Side-chain changes in a minibinder against a bacterial DUF1697 protein

The target was a bacterial DUF1697 domain-containing protein.

Target sequence: MKTKDKKPYIALLRGVMPTGKNRIPKMAELQELLSSEFEGVRTYIQSGNIVFLSDKVRNEIAPKVSQLIKEHIGPDLPTVVATRKEVQEMLDMNPFIGENYDIARVFFTLTNSVLAPDLVEKLKKETFDGEELAIVDDRIYLYLPKDASRSKLNNNYVEKRLKIVATTRNFNTLSKLITMVDELTKE

Starting binder sequence: NEERKAQANYMFLAILAWGDDDLAEALRIARELKARFPNYSQAFKEFLIWLLRENGKNKEADEVEKQ

Modelled complex:
């Protein structure tokens, strides 16, 4: 007989701010709140990154996380839920590699929304001045070099063009979250 | 307008740096926005004041608050 299996998940909050209506005062408060519903809850840095174990599926997890935060802390934040495999594949499929790209300026836009192929093709045809967008097997990548102060690419731009809900992280954050998942599932 | 779009993009980059716990970089970007756009939004003003205080720049934060 096996004990009930719980799977690790990564939850990424969309739109956390240090001030205003989308403020989450302390990550420790967030961790304590989510521990009422999920097992092994760990949070990472103030952008709202959470790892935990659950026997639920993402379609149940994402709204539950958003609901708990709204009811007990106040912000109404959409939540993107991913598996270790999905995050690892996101990092591995990064097309912005080689001498011309600085990994610190590559950003990873994650979504649970289904991408409409016609909107993807329309967005891929747009040109950007000094910045780049790539969509590889429905994975969204932004390259925002340091001198792109006139940039128009950001999370909100992608959301508007693709009609999705999404949130953006850098390489170091996603790599840390994979490590945290691995620590959580160690026996 | 274009000023609002530029401020939104600077704010996106500063929020990204803040979210990655790079407070010095977030402040650097925020100071650049302030220098370039004298009519910055109230939301950005609040964020800048917060960043200044978190980086120990309380006199500068007080000055911004008075503007």
């Amino acid at each position: 007989m096996k004990t009930k299996d719980k799977k690790p998940y990564i939850a990424l909050l969309r739109g956390v701010m240090p001030t205003g209506k989308n403020r989450i005062p302390k990550m420790a408060e967030l961790q304590e709140l989510l521990s009422s519903e999920f097992e092994g809850v760990r949070t990472y840095i103030q952008s709202g990154n959470i790892v935990f174990l659950s026997d639920k599926v993402r379609n149940e997890i994402a709204p539950k996380v958003s609901q708990l935060i709204k009811e007990h802390i106040g912000p109404d934040l959409p939540t993107v839920v991913a598996t270790r495999k999905e995050v690892q594949e996101m990092l591995d499929m990064n097309p912005f590699i080689g001498e011309n790209y600085d990994i610190a300026r590559v950003f990873f836009t994650l979504t649970n929304s289904v991408l409409a192929p016609d909107l993807v093709e329309k967005l891929k045809k747009e040109t950007f001045d000094g910045e780049e967008l790539a969509i590889v097997d429905d994975r969204i990548y932004l390259y925002l070099p340091k001198d792109a102060s006139r940039s128009k690419l950001n999370n909100n731009y992608v959301e508007k063009r693709l009609k999705i809900v999404a949130t953006t992280r850098n390489f170091n954050t996603l790599s840390k979250l994979i490590t945290m998942v691995d620590e959580l599932t160690k026996e | 307008n274009e000023e609002r779009k530029a401020q939104a993009n600077y704010m996106f980059l500063a929020i990204l740096a803040w979210g990655d716990d790079d407070l010095a970089e977030a402040l650097r970007i925020a100071r650049e926005l302030k220098a370039r756009f004298p009519n910055y939004s109230q939301a950005f003003k609040e964020f800048l004041i917060w960043l200044l205080r978190e980086n120990g720049k309380n006199k500068e934060a007080d000055e911004v608050e008075k503007q």

All structures and binding effects were predicted by computer, and none was measured.

With Y10F, M11Q, L16R and G19I, all in helix 1, the binder's predicted affinity fell sharply. The binder sat differently, and its residue 10 left target Ser149. Leu16 had rested against target Phe107, whereas Arg16 hydrogen-bonded to the backbone of target Ser151. Ile19 met target Met17, giving up the backbone hydrogen bond from Gly19 to target Ser47. No single substitution could be blamed, and the starting sequence remained the working design.

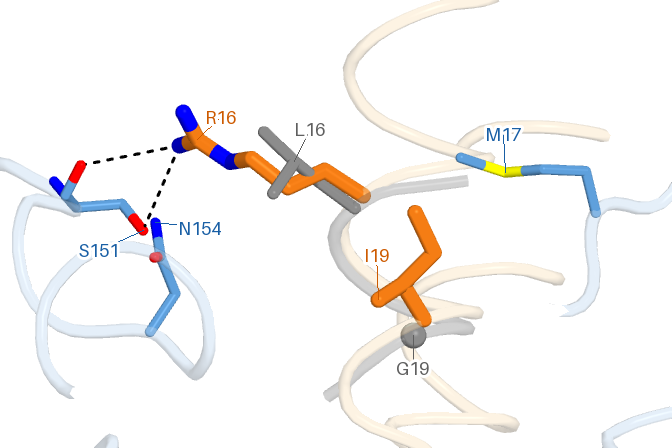
G19I and L16R are shown near target Met17, Ser151 and Asn154, with old side chains in gray, new ones in orange and target residues in blue. These views use one predicted model apiece and draw its polar contacts as dashes; a bond that most other predictions lack is treated as absent in the text.

Once D20L was introduced at the end of helix 1, the modelled interaction weakened greatly. Asp20 had hydrogen-bonded to target Asn170 and Thr173. Leucine lay against target Phe107 and Asn170, but its hydrocarbon side chain could not replace those bonds, a likely cost at this polar site. Binder Trp18 also lost its backbone hydrogen bond to target Gln46.

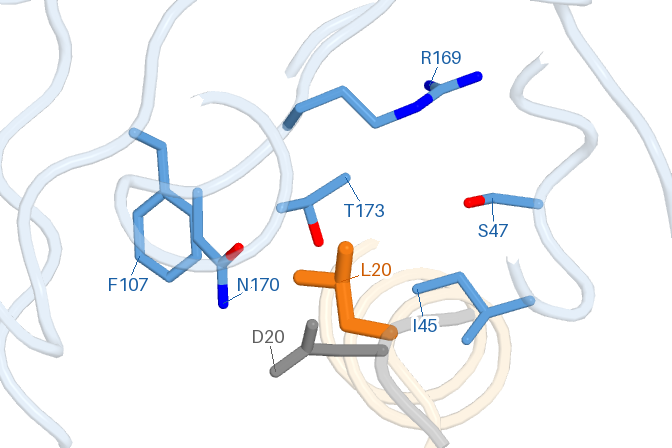
D20L is shown with target Phe107, Asn170 and Thr173.

The binder with N9Q, F12L, G19W and D20M was predicted to fall far short of the working design. It could not be placed reliably on the target, so its new contacts were unknown. Among the residues replaced, Phe12 had nestled against target Leu144, Asn154, Asn155 and Thr168, while Asn9, Gly19 and Asp20 had all supplied hydrogen bonds.

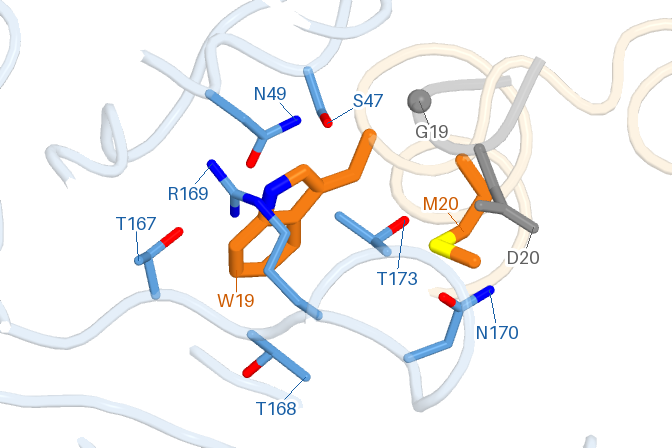
G19W and D20M are overlaid on the working design's pose near target Ser47, Asn170 and Thr173.

Relative to the working design, W18N greatly lowered computed affinity. Trp18, in helix 1, had covered target Val16, Met17, Pro18 and Gln46, and the variant had no dependable binding arrangement. A small polar amide probably could not stand in for a broad indole ring on this mostly nonpolar patch.

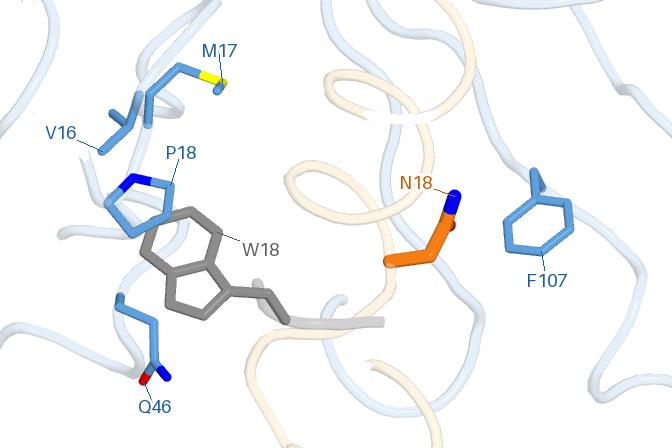
W18N is overlaid on the working design's pose beside target Val16, Met17, Pro18 and Gln46.

With N9E, Y10W, M11F and F47M, expected affinity dropped steeply. Binder Asn9 and Tyr10 had engaged the target loop at Ser151 and Ser149, and Phe47 in helix 3 had leaned on target Pro18. The new complex was too uncertain to show which change mattered.

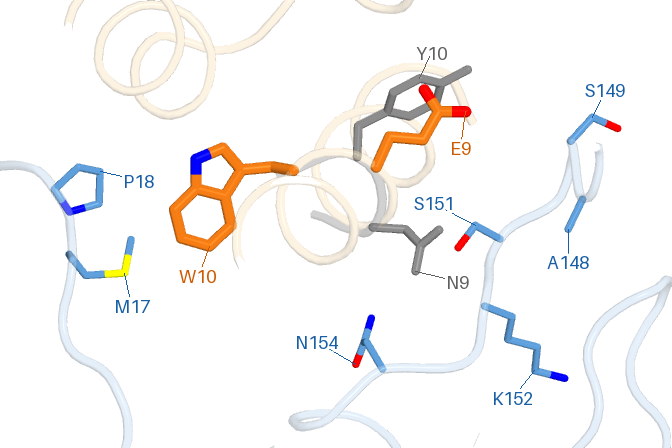
N9E and Y10W are shown with target Ser149, Ser151 and Lys152.

Once M11I, F12H, W18V and E25Q were made, the predicted interaction became far weaker. The binder's Phe12 and Trp18 had each touched a broad patch, and their replacements were more polar and smaller, respectively. Lost packing was a plausible cause, though there was no trustworthy structure to confirm it.

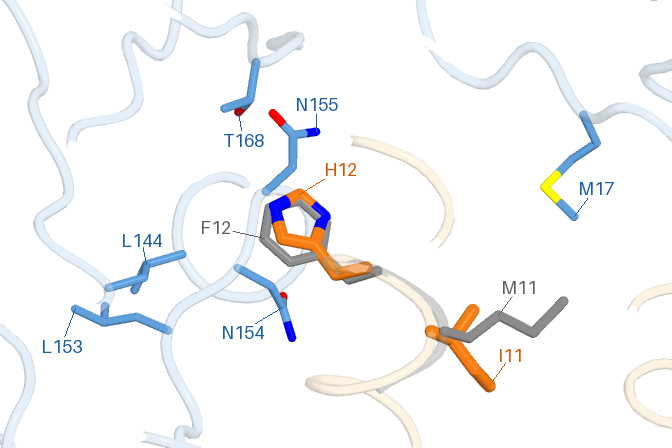
F12H and M11I are overlaid on the working design's pose near target Met17, Leu144 and Asn154.

The binder carrying D20R and E25N underperformed the working design by a wide predicted margin. A long positive side chain replaced the short acid that had bonded to target Asn170 and Thr173, while Glu25 in helix 2 had only grazed target Lys146. That made position 20 the likelier cause, but the variant's placement was unresolved.

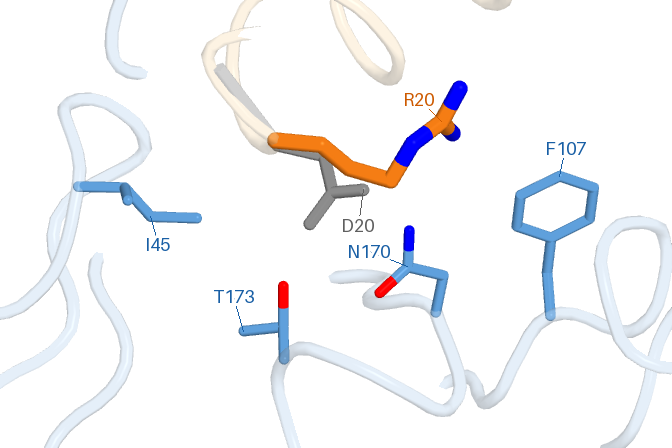
D20R is overlaid on the working design's pose near target Phe107, Asn170 and Thr173.

Against the same baseline, D20T kept computed affinity about level. Thr20 only brushed target Ile45, Asn170 and Thr173, and binder Leu13 gained contact with target Leu144. The aspartate's hydrogen bonds therefore seemed dispensable, suggesting that leucine's trouble at position 20 had been its bulk or nonpolar character. The substitution was not adopted here.

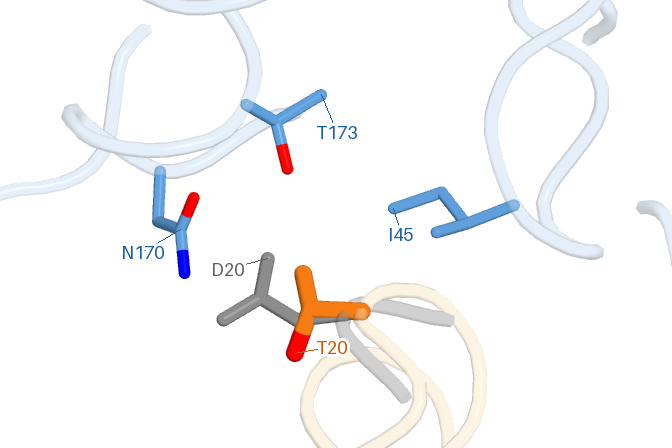
D20T is shown with target Ile45, Asn170 and Thr173.

With W50Y in helix 3, predicted affinity rose. Tyr50 lay against target Pro18 and Thr19 just as tryptophan had. Aromatic faces generally pair well with proline rings, but the contacts did not explain the preference for tyrosine. W50Y entered the working design.

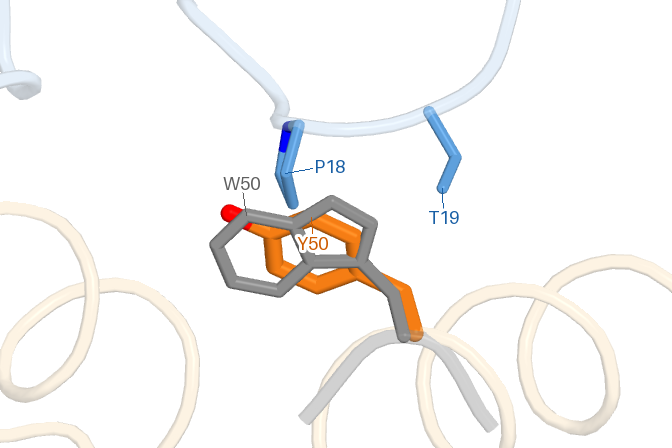
W50Y is shown with target Pro18 and Thr19.

Once F12W and L13R were added to helix 1, the modelled interaction strengthened. Trp12 presented a larger ring to the same target residues, Leu144, Asn154, Asn155 and Thr168. Leu13 had simply touched target Leu144. Arg13 kept that contact and, on the target, also reached Ala148, formed a salt bridge with Glu131, and hydrogen-bonded to Ser151 and the Pro145 backbone. Its long stem and charged tip seemed to suit this mixed surface despite the positive target Arg105 nearby. Both substitutions were carried forward, with their shares of the gain unseparated.

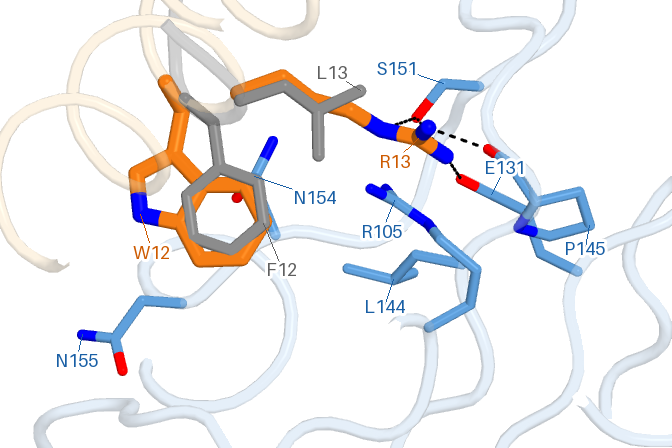
F12W and L13R are shown with target Arg105, Glu131, Leu144, Pro145, Ser151 and Asn154.

The binder with W18L was predicted to trail the updated working design badly. Leu18 merely skimmed target Ile45, leaving the patch that tryptophan had covered, and binder Gly19 lost its backbone bond to target Ser47. Together with W18N, this suggested that the site needed a large, flat ring and that hydrophobicity alone was insufficient.

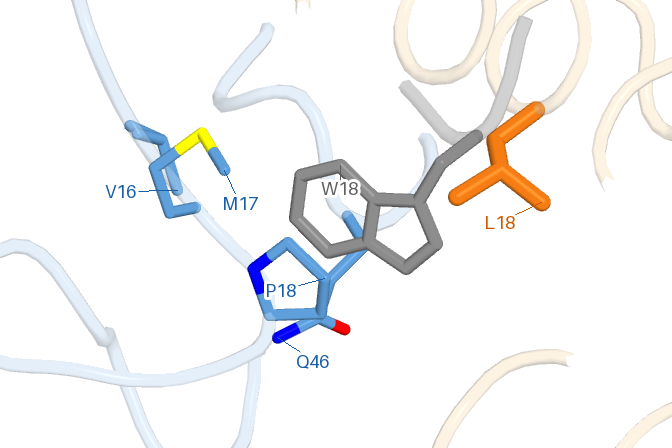
W18L is shown with target Val16, Met17, Pro18 and Gln46.

Compared with the working design, W12F and R13M lowered expected affinity severely. The binder shifted, and Phe12 held target Leu144 and Asn154 but not Asn155 or Thr168. Met13, long but uncharged, found no lasting partner. Losing arginine's polar network may have helped to loosen this stretch of helix.

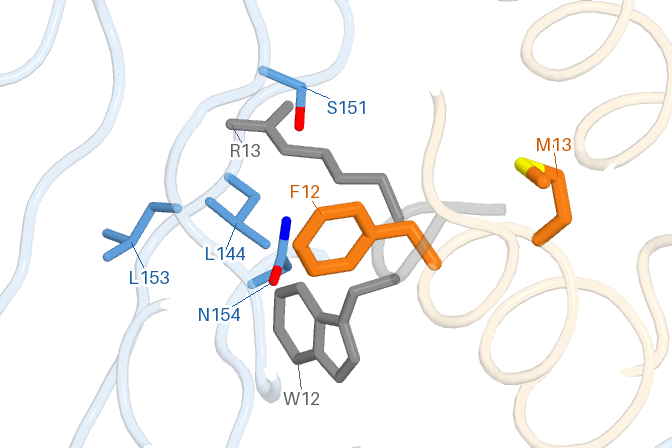
W12F and R13M are shown in an overlay near target Leu144, Ser151 and Asn154.

With N9S in helix 1, predicted affinity stayed about where it was. Serine lost asparagine's contact with target Lys152 but preserved hydrogen bonds to target Asn154 and the Ser151 backbone. Either small polar residue apparently served, and the working design kept Asn9.

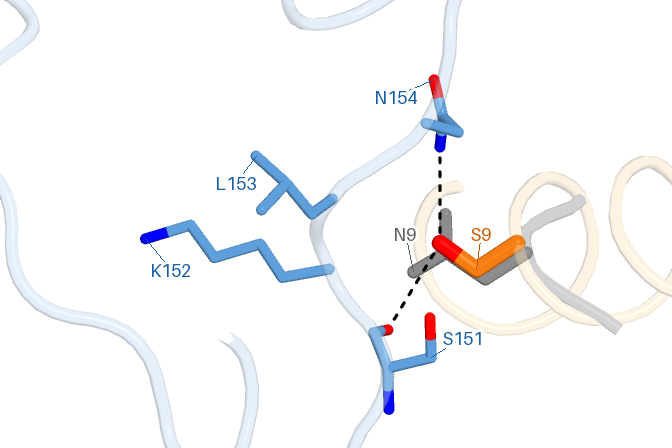
N9S is shown with target Ser151, Lys152 and Asn154.

Once R13L, D21G, L33K and N58D were introduced, the computed interaction weakened. Leu13 lacked arginine's salt bridge and hydrogen bonds, and Gly21, in the loop after helix 1, gave up aspartate's hydrogen bond to target Gln46. Binder positions 33 and 58 made no persistent target contact before or after, so the interface changes were the more likely causes.

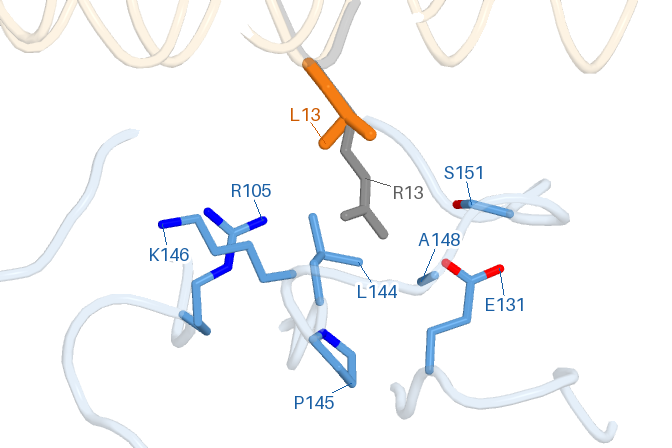
R13L is shown with target Arg105, Glu131, Leu144 and Pro145.

The binder with W12F, R13L, D20E and D21Q underperformed the working design in the predictions. Phe12 and Gln21 retained their predecessors' partners, and Glu20 still bonded to target Asn170, though no longer to Thr173. Leu13 kept only target Leu144. The missing arginine contacts were again a reasonable, but not isolated, explanation.

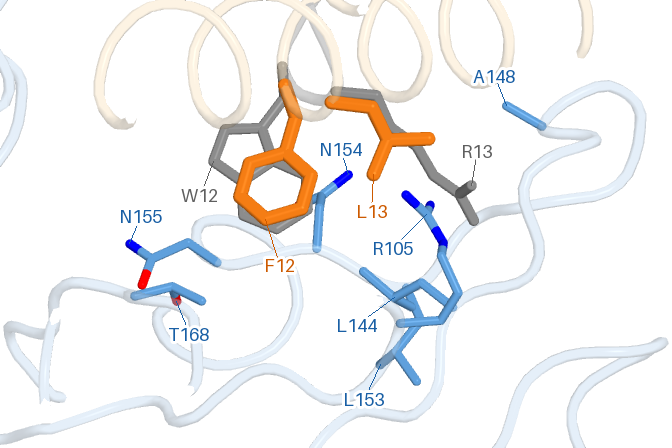
W12F and R13L are shown with target Leu144, Ala148, Asn154 and Thr168.

Taking the working design as the baseline, K5E, M11F, L33H and Q67E left modelled affinity essentially unchanged. Phe11 settled against target Met17, which the binder's methionine had hardly reached, and Glu5 made only glancing contact with target Lys152. Binder positions 33 and 67 stayed out of the interface. The added packing brought no evident net benefit, and this design was set aside.

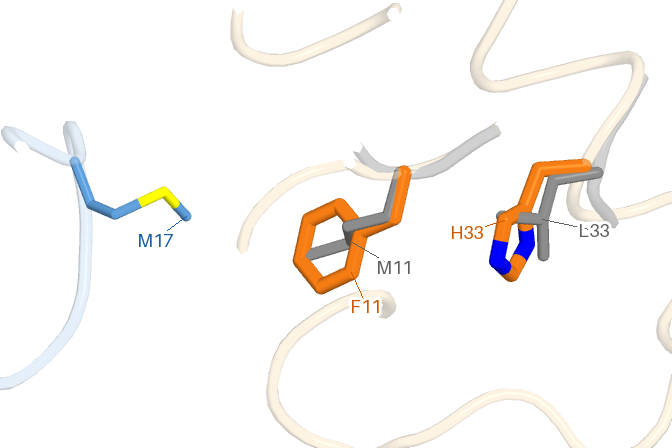
M11F and L33H are shown, with target Met17 also drawn.

With M11F, D20T, D21G and L23Q, predicted affinity rose. Phe11 again met target Met17, a pairing of aromatic ring and sulfur-bearing side chain that is often favorable. Thr20 rested on target Asn170, while Gly21 and Gln23 only grazed target Gln46. The hydrogen bonds of both aspartates disappeared, although binder Asn9 gained one to target Ser151. Removing adjacent negative charges may have helped, but the contacts did not clearly account for the gain. All four substitutions joined the working design.

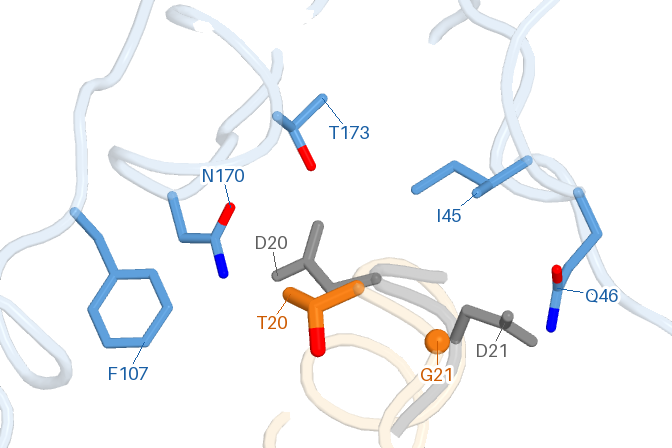
D20T and D21G are shown with target Ile45, Gln46, Asn170 and Thr173.

Once R13S was introduced, the modelled interaction weakened. The short serine scarcely reached target Ala148 and lost the links to target Glu131, Pro145 and Ser151, while binder Trp12 lost contact with target Thr168. This lone substitution supported a contribution from arginine itself, probably through its reach and charge, and Arg13 was retained.

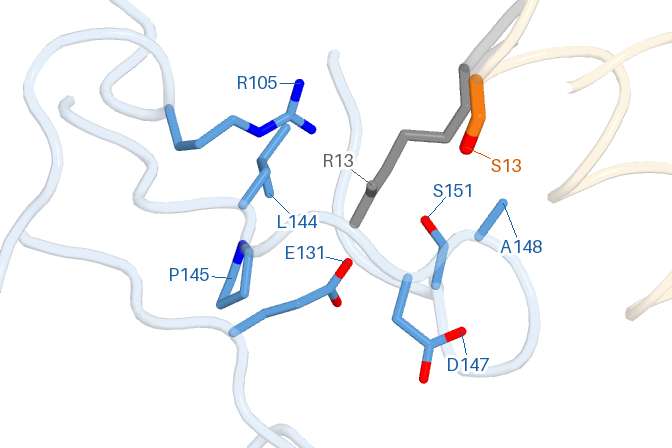
R13S is shown with target Glu131, Pro145, Ala148 and Ser151.

The best design overall carried M11F, F12W, L13R, D20T, D21G, L23Q and W50Y. It was predicted to bind far better than the start, with a confidently modelled interface.

Final binder sequence: NEERKAQANYFWRAILAWGTGDQAEALRIARELKARFPNYSQAFKEFLIYLLRENGKNKEADEVEKQ

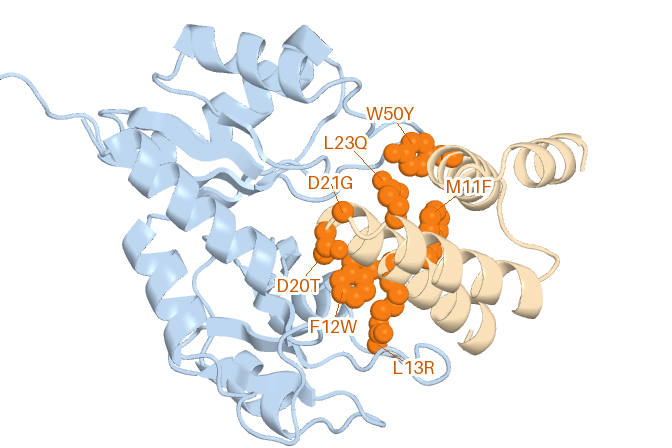
The whole final complex is shown with the target in pale blue, the binder in pale orange and side chains that differ from the start as orange spheres.

The predictions favored a binder whose first helix carried most of the interface. Trp18 covered target Val16, Met17, Pro18 and Gln46, supported by nonpolar Phe11 and Ile15 on target Met17 and by aromatic Phe47 and Tyr50 from helix 3 on target Pro18. An aromatic residue at binder position 12, tryptophan in the best design, lay against target Leu144, Asn154, Asn155 and Thr168, and binder Leu16 met target Phe107.

For polar contacts, the predictions favored arginine at binder position 13, reaching target Glu131, Pro145 and Ser151, and a small hydrogen-bonding residue at position 9. Binder position 20 suited a short polar side chain such as threonine or aspartate, and Glu25 formed a salt bridge with target Lys146 in the final model. The changes to avoid were shrinking binder Trp18, replacing Arg13 with an uncharged residue, and putting leucine at position 20. Longer side chains at position 20 and bulky replacements for Gly19, whose backbone bonded to target Ser47 in the final model, also looked unfavorable, although they were tried only alongside other substitutions.